Shaping a minibinder against a methyltransferase domain-containing protein

The starting design was a 63-residue minibinder that laid its fifth strand and its helix against a methyltransferase domain-containing protein. All structures and binding outcomes here were computed, not measured.

Target sequence: MEAYTGFAGVYDLLMDETPYGQWCENVVHELQKYGICDGLLLELGCGTGTLTELLAQKGYDMIGVDCSEEMLNIACDKRAQSGQDILYLRQDMRSFELYGTVRAVVSVCDSLNYLLEEEELAACFRLVSNYLDPKGIFFFDFNTRYKYETVIGDSVIAENREDCSFIWENYFDPEGGINEYDLTVFVKNRERSERGLELFSRFQEVHFQRGYTLEEIKSLLGRAGLSFVRAYDADTLGEVTAQSERIYCVAQEKMKE

Starting binder: MVEYDVEKGTVSYEDEKVKIWAEPSEESPKFAFVYVERGGETKEYLAHKSQLGTFVKMFLKYN

Backbone model:
């Protein structure tokens, strides 16, 4: 029986309670408003490919990009099992390159928050603008500065689950709006565990994310040549408020005159 | 006329407009560099070796 040897191998276990099905429906619903019911899509920050697989099942041809080889190895294993026509490329969101344009770009797993500098996010948005078809749609989420600073803050969050436990130590730096996310995960080894003695593999990760405001996002979209269309609260699906923690945003390729 | 070998990390395709080929990556053993030459310009991508056929298939479908 294999022991987990790296964070990528345990990522899907940690995300087991994540509502990927709902996220997929949100993406499809939004894209359909613009007549995008099939065709080629790009997912930025696809990770292990869970959402990518769901979108492919909806009939989209998918390109998934991620900078992590370990994540993409798992994503490709999923694709081998599912048989979906999904293309995974190892790319950096700040400097990715495609061989053509896509009908839409999606990023709905707070992947953009990993871009810590405004100029990095601006570069990503410019690439999106460059690779979208005419009238193409960019649909994405981001965690707000409010979420990191006020809701999470400097805190410790711990959870015991059936197959794993984790300790999340969070640190927010208000000067730069940078959030540090120290995660320690303990994954139960059911095959090595005995009655009265449970054994766990421990994994540790440190992540840095930047909390953005909607106004910052709108400014960066405009600088990149994308037209802001709408935003809404990703949890309520209603109007954005000062207490919104995650925001869905829709931008469109800027049509030429 | 797509030829590819997942274990070697190679693919080749050529028509009158485009040439696509791959070379395995020594630094990333499960991946290969895929090259697309079109209009005198060559672009380089890094794709998982299991994806080489898919790369060409999707390129041809959309380009």
């Amino acid at each position: 029986m294999e022991a987990y040897t790296g964070f990528a191998g345990v990522y899907d276990l940690l995300m087991d309670e994540t509502p990927y099905g709902q996220w997929c429906e949100n993406v499809v619903h939004e894209l359909q408003k613009y007549g995008i019911c099939d065709g080629l899509l790009l997912e930025l920050g696809c990770g292990t490919g869970t959402l990518t697989e769901l979108l492919a099942q909806k009939g989209y041809d998918m390109i998934g990009v991620d900078c992590s080889e370990e994540m993409l190895n798992i994503a490709c294993d999923k694709r081998a099992q599912s048989g979906q026509d999904i293309l995974y490329l190892r790319q950096d969101m700040r400097s990715f390159e495609l061989y053509g344009t896509v009908r839409a770009v999606v990023s709905v797993c707070d992947s953009l928050n990993y871009l810590l500098e405004e100029e990095e996010l601006a570069a990503c948005f410019r690439l999106v603008s460059n690779y979208l078809d005419p009238k193409g749609i960019f649909f994405f989420d981001f965690n707000t500065r409010y979420k990191y600073e006020t809701v999470i803050g400097d805190s410790v969050i711990a959870e015991n689950r059936e197959d794993c436990s984790f300790i999340w130590e969070n640190y927010f730096d208000p000067e730069g709006g940078i959030n540090e996310y120290d995660l320690t995960v303990f994954v139960k080894n059911r095959e090595r565990s005995e009655r009265g003695l449970e054994l766990f593999s421990r994994f540790q990760e440190v992540h840095f994310q930047r909390g953005y405001t909607l106004e910052e996002i709108k400014s960066l979209l405009g600088r990149a040549g994308l037209s802001f269309v709408r935003a809404y609260d990703a949890d309520t699906l209603g109007e954005v408020t000062a207490q919104s923690e995650r925001i869905y945003c829709v931008a469109q390729e800027k049509m030429k005159e | 006329m797509v030829e590819y070998d997942v274990e070697k990390g190679t693919v080749s395709y050529e028509d009158e407009k485009v040439k696509i080929w791959a070379e395995p990556s020594e630094e990333s053993p499960k991946f290969a560099f895929v090259y697309v030459e079109r209009g005198g310009e060559t672009k380089e991508y890094l794709a998982h070796k299991s994806q080489l056929g898919t790369f060409v298939k999707m390129f041809l479908k959309y380009n």

The binder's Leu46 paired backbone to backbone with target Arg90. Binder Tyr45, Phe55, Met58 and Phe59 covered a largely hydrophobic target patch formed by Leu87, Leu89, Leu98 and Tyr99. Around it, binder Lys43, Lys57 and Lys61 made salt bridges with target Glu97, Asp85 and Asp61, respectively. This design was the first baseline, the best so far against which a variant was judged.

The first variant, F31N, replaced a fourth-strand ring that rested on target Glu69 and Leu72. If tested, it was expected to come out about level with the baseline. Asn31 hydrogen-bonded to target Glu69, perhaps offsetting the lost packing, while binder Gln51 eased off target Cys76 and Arg79. The change was not kept.

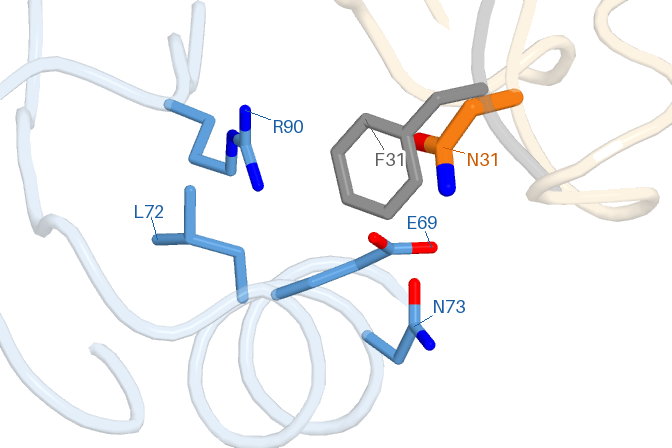
F31N beside target Glu69 and Leu72, with the old side chain gray, the new one orange and target residues blue. The close-ups each come from a single predicted structure, whose polar contacts are dashed; the discussion ignores those that don't recur across predictions.

Y45R/L46D/S50M/F55V altered both strand and helix. Tyr45 had touched target Leu89 and Glu97 through Tyr99, Leu46 target Arg90, Ser50 target Arg79, and Phe55 target Leu87, Leu89 and Tyr99. Following these changes, the complex showed greatly impaired predicted binding. The binder could not be placed reliably. Removing two rings from the hydrophobic patch was a plausible cause, though no single change could be blamed.

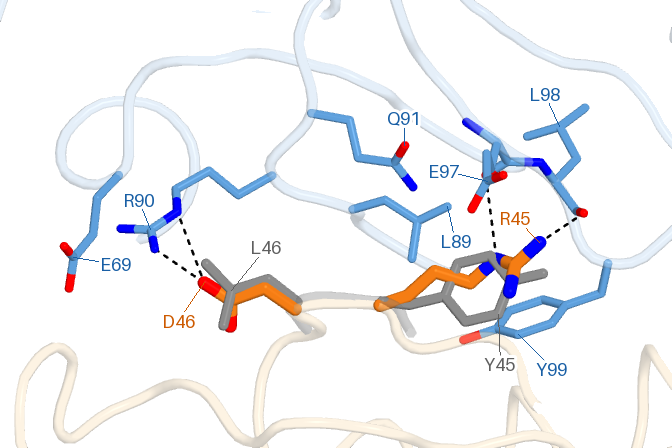
Y45R and L46D with target Leu89, Arg90, Glu97 and Tyr99.

In S28A/F31Y/F55R/Y62Q, Ser28 and Phe31 had both contacted target Glu69, Phe55 had covered the patch, and Tyr62 had met target Gly39, Leu40 and Asp61. The prediction for this set was that binding went down sharply. No dependable arrangement of the complex emerged. Putting arginine's charge among leucines was probably costly, although the other changes may have contributed.

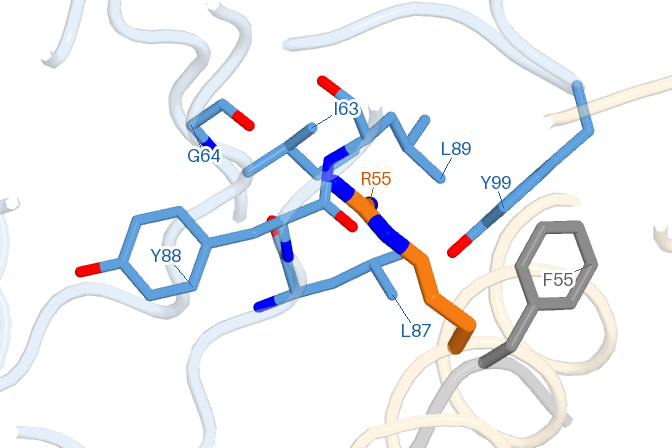
F55R overlaid on the baseline pose, near target Leu87, Leu89 and Tyr99.

Y45F removed the hydroxyl from a fifth-strand tyrosine that lay on the patch and hydrogen-bonded to the backbone of target Leu98 and Tyr99. Given this change, predicted binding rose, and the variant became the baseline. Phe45 still lay against target Leu89, Leu98 and Tyr99, and binder Lys43 now bonded to the backbone of target Leu98. The ring seemed to be the useful part: a buried hydroxyl must shed water, and its hydrogen bonds may not have repaid that cost.

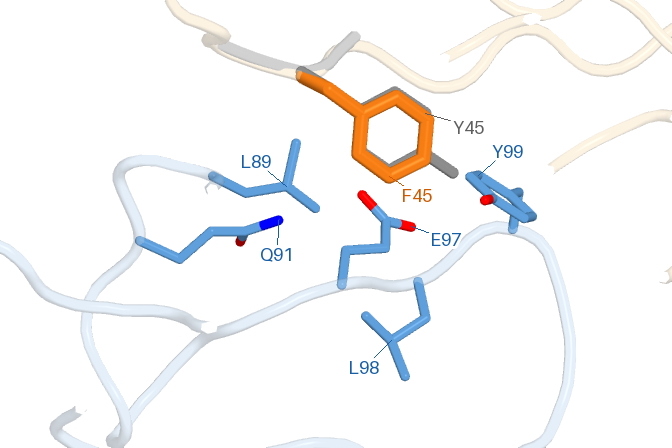
Y45F among target Leu89, Leu98 and Tyr99.

F59K put lysine in place of a helix ring that leaned on target Tyr99. In a test, it was expected to fall far behind the baseline. The binder's position became uncertain, which suggested that a flexible, charged side chain could not replace the nonpolar cover over that tyrosine.

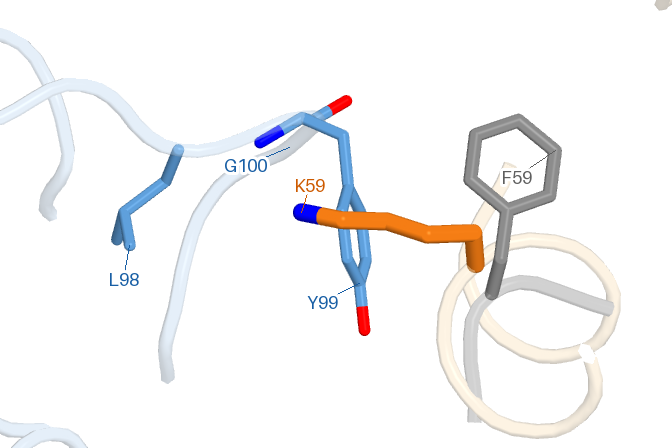
F59K overlaid on the baseline pose, near target Leu98, Tyr99 and Gly100.

Y62W enlarged the ring near the helix end, where tyrosine had touched target Gly39 and Leu40 and hydrogen-bonded to target Asp61. Following Y62W, modelled binding was severely impaired. Trp62 reached target Leu40, Ile63, Leu98, Tyr99 and Gly100 and bonded to the backbone of target Thr101. However, it left target Asp61, and binder Arg38 and Asn63 both lost hold of target Tyr99. The larger ring apparently gained its contacts at the expense of more useful ones.

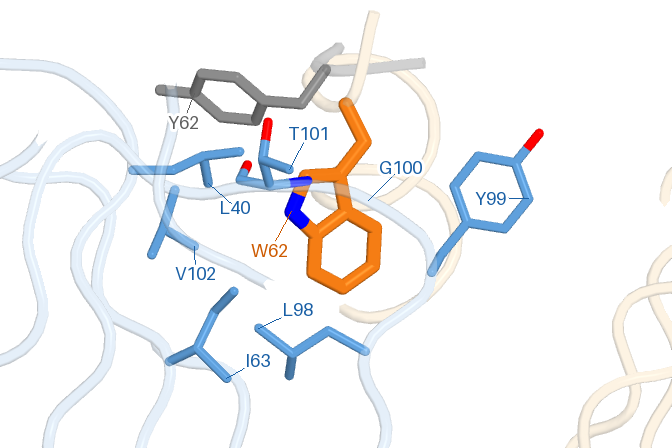
Y62W with target Leu40, Ile63, Tyr99 and Thr101.

L46E changed the strand residue that paired with target Arg90 and also lay against it. Here the computed verdict was that binding went far down. A salt bridge to the arginine might have seemed likely, but no trustworthy placement was found. The strand pairing may have depended on an uncharged side chain to shelter it.

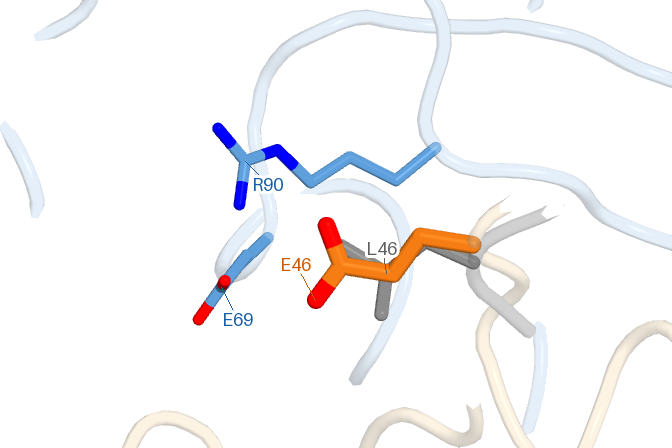
L46E overlaid on the baseline pose, near target Glu69 and Arg90.

In K30T/F31R/R38M/F55V, Lys30 had grazed target Asn73, Phe31 had rested on target Glu69 and Leu72, Arg38 had bonded to the backbone of target Tyr99, and Phe55 had spanned the patch. Given these changes, predicted binding dropped steeply. Thr30 and Arg31 only brushed the target, Met38 made no lasting contact, and Val55 reached only target Leu87. The pairing with target Arg90 also disappeared, so the damage was probably spread across the interface.

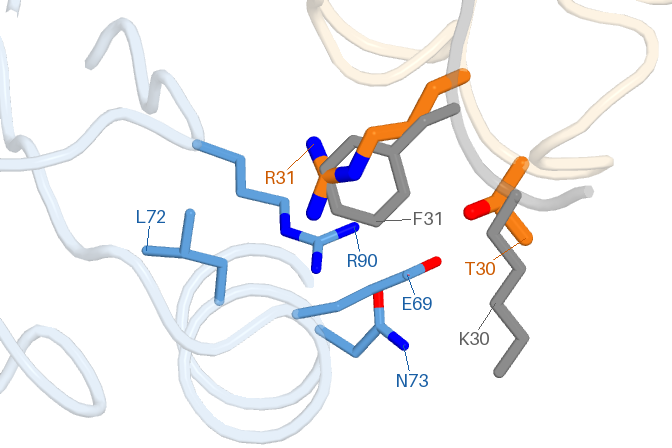
F31R and K30T beside target Glu69, Leu72 and Asn73.

F31M/A47V/Q51N/K57R changed the same fourth-strand ring, along with Ala47, which skimmed target Tyr88 and Leu89, and Lys57, which paired with target Asp85. Gln51 had touched target Cys76 and Leu87 and bonded to the backbone of target Ile86 and Tyr88. If tested, this variant was expected to come out ahead, and it became the baseline. Met31 lay against target Glu69 and Arg90, while Asn51 hydrogen-bonded to target Arg79 and stayed on target Leu87. Val47 and Arg57 behaved like their predecessors. Binder His48 gained contact with target Asn73, and the backbone of binder Ser50 bonded to target Arg79. A better seat for the start of the helix may have helped, but the credit belonged to the whole set.

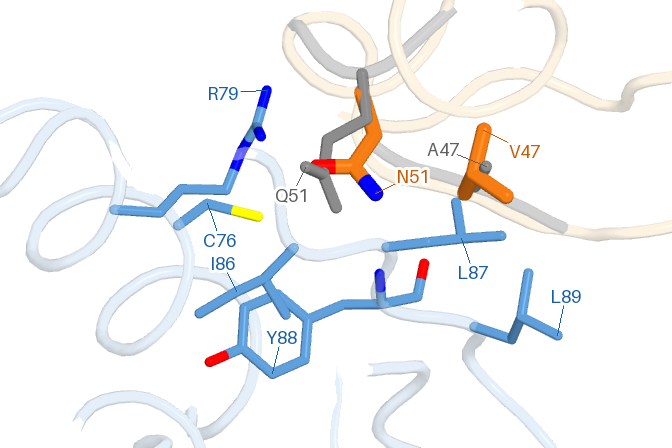
Q51N and A47V with target Arg79, Leu87, Tyr88 and Leu89.

L46M exchanged the leucine against target Arg90 for an unbranched side chain. Following L46M, the complex showed essentially unchanged predicted binding, and leucine stayed. Met46 preserved both the backbone pairing and the packing. Together with L46E, this suggested that nonpolar character mattered more here than exact shape.

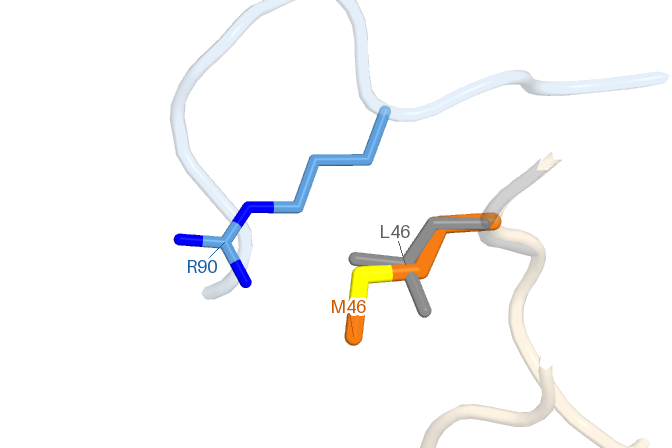
L46M beside target Arg90.

S28A/K30L/F45Y/F55K changed two loop residues near target Glu69 and two rings that shared target Leu89 and Tyr99. For this combination, computed binding went down heavily. Ala28 lost serine's hydrogen bond, and Leu30 remained marginal. Tyr45 bonded to the backbone of target Tyr99, but Lys55 retained only target Leu87, and binder Arg38, Lys43 and Phe59 lost their hydrogen bonds to the target. Every variant replacing Phe55 had fared badly, which implicated that ring without isolating it.

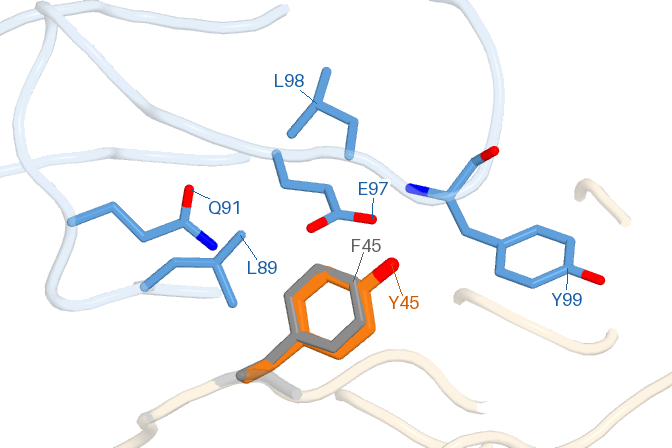
F45Y with target Leu89, Glu97, Leu98 and Tyr99.

F45H put a smaller, polar ring where phenylalanine touched target Leu89, Glu97, Leu98 and Tyr99. Predicted binding, given F45H, dropped. His45 hydrogen-bonded to target Gln91 and stayed against target Glu97 and Tyr99, but left both leucines. The new bond apparently did not make up for that hydrophobic contact.

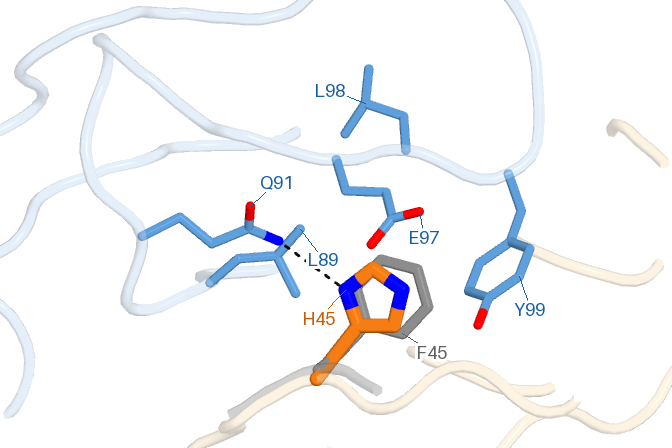
F45H near target Leu89, Gln91, Glu97 and Tyr99.

P29E changed a loop proline that had no persistent contact with the target. Put to a test, it was expected to finish roughly even with the baseline, and it was not adopted. Glu29 found no partner either, which probably explained the indifference.

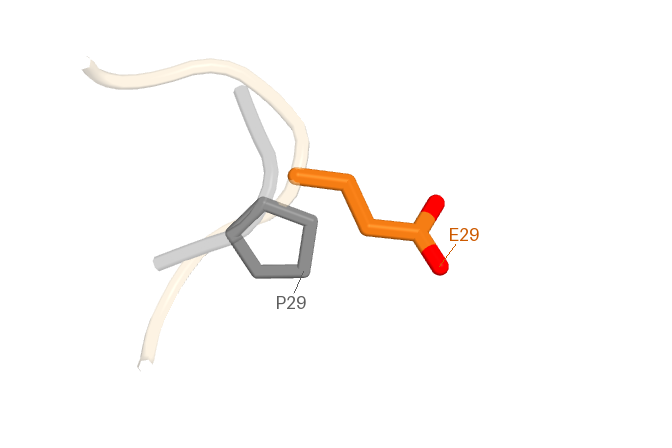
P29E, with no target residue near enough to be drawn.

In E44D/F45Y/R57V/F59I, Glu44 had grazed target Glu97, Phe45 had sat on the patch, Arg57 had paired with target Asp85, and Phe59 had held target Tyr99. Following these changes, modelled binding was much weaker. Tyr45 kept the ring's packing and Ile59 still touched target Tyr99, but Asp44 and Val57 did not engage. Binder Lys43 lost its bond to target Leu98, and binder Phe55 slipped off target Tyr99. The missing salt bridge and a loosened core could both have contributed.

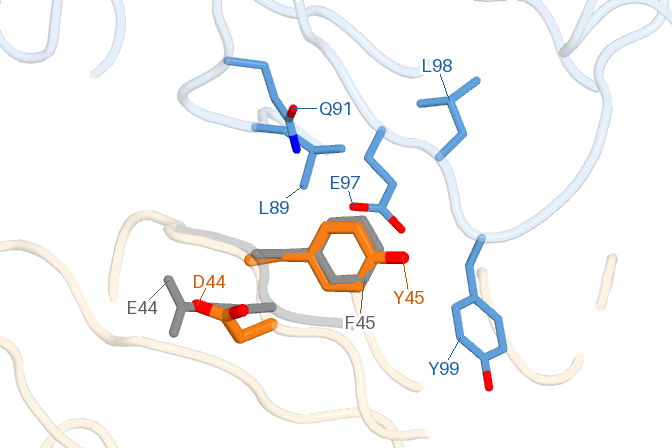
F45Y and E44D near target Leu89, Glu97 and Tyr99.

K61S shortened the helix lysine that formed a salt bridge with target Asp61. On this change, the prediction was that binding stayed about put, and lysine was retained. Ser61 made no stable contact, so the bridge seemed dispensable, as ion pairs exposed to water often are.

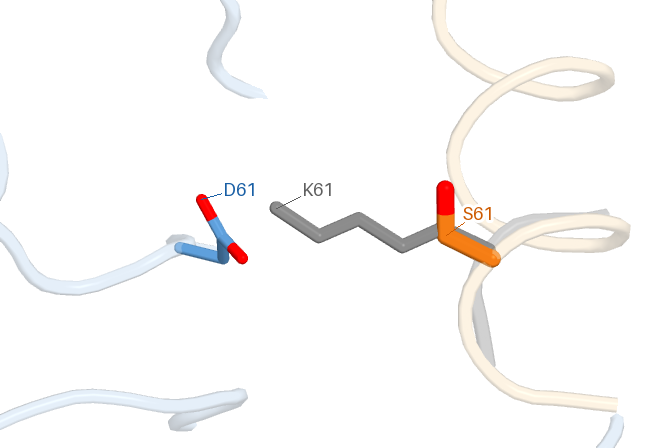
K61S beside target Asp61.

In S28E/M31I/K43E/F45L, Ser28 had bonded to target Glu69, Met31 had touched target Glu69 and Arg90, Lys43 had bonded to target Leu98, and Phe45 had covered the patch. Given this set, expected binding fell a long way. Glu28 formed a salt bridge with target Arg90 but sat near the like charge of target Glu69. Ile31 disengaged, Glu43 merely brushed target Tyr99, and Leu45 held only target Glu97 and Tyr99. The strand pairing was lost too. Repulsion and poorer packing probably acted together.

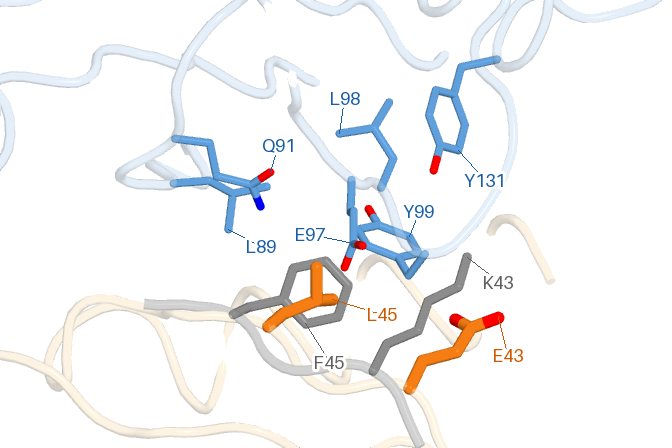
F45L and K43E with target Glu97, Leu98, Tyr99 and Tyr131.

F45L alone replaced the ring lying on target Leu89, Glu97, Leu98 and Tyr99. If tested, it was expected to trail the baseline, though by less than the preceding combination. Like histidine, Leu45 lost both target leucines, and the backbone of binder Phe59 lost its bond to target Tyr99. Hydrophobicity alone therefore seemed insufficient without the reach and flat face of phenylalanine.

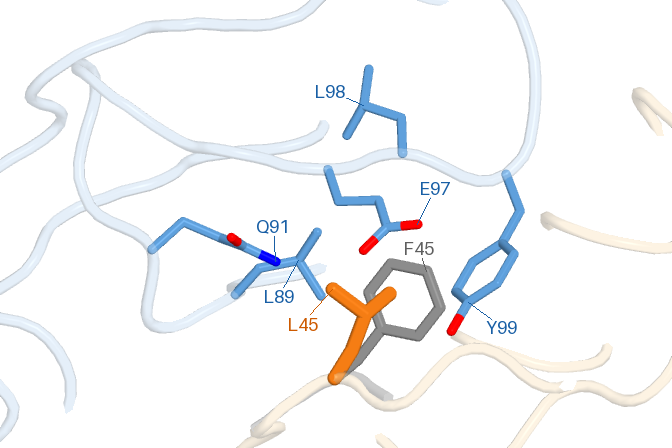
F45L among target Leu89, Glu97, Leu98 and Tyr99.

The best design overall carried F31M/Y45F/A47V/Q51N/K57R. It was predicted to bind far better than the start, with a confidently modelled interface.

Final binder: MVEYDVEKGTVSYEDEKVKIWAEPSEESPKMAFVYVERGGETKEFLVHKSNLGTFVRMFLKYN

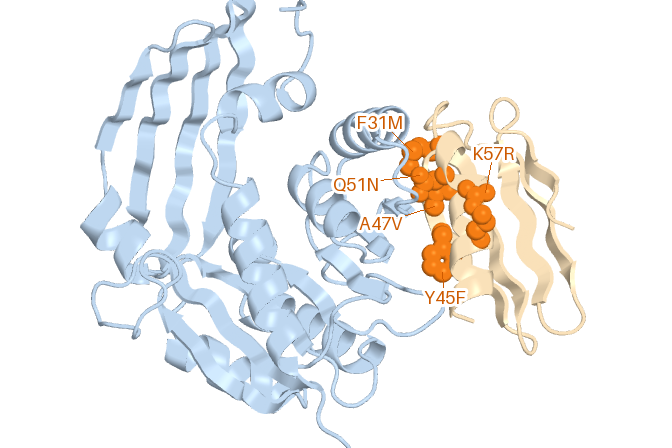
The final complex, with the target pale blue, the binder pale orange and side chains that differ from the start as orange spheres.

For this target, the predictions favored a nonpolar, aromatic core over its Leu87, Leu89, Leu98 and Tyr99, supplied by phenylalanines at binder positions 45, 55 and 59. The evidence was clearest at 45 and indirect at 55. They also favored leucine or methionine at 46, paired with target Arg90, and tyrosine at 62, bonded to target Asp61. Binder Met31, Val47, Asn51 and Arg57 were favored as a group, while positions 29 and 61 tolerated the changes tried. The predictions argued against charged side chains in the core, an acid at 46, tryptophan at 62, and anything at 45 that was smaller or more polar than phenylalanine.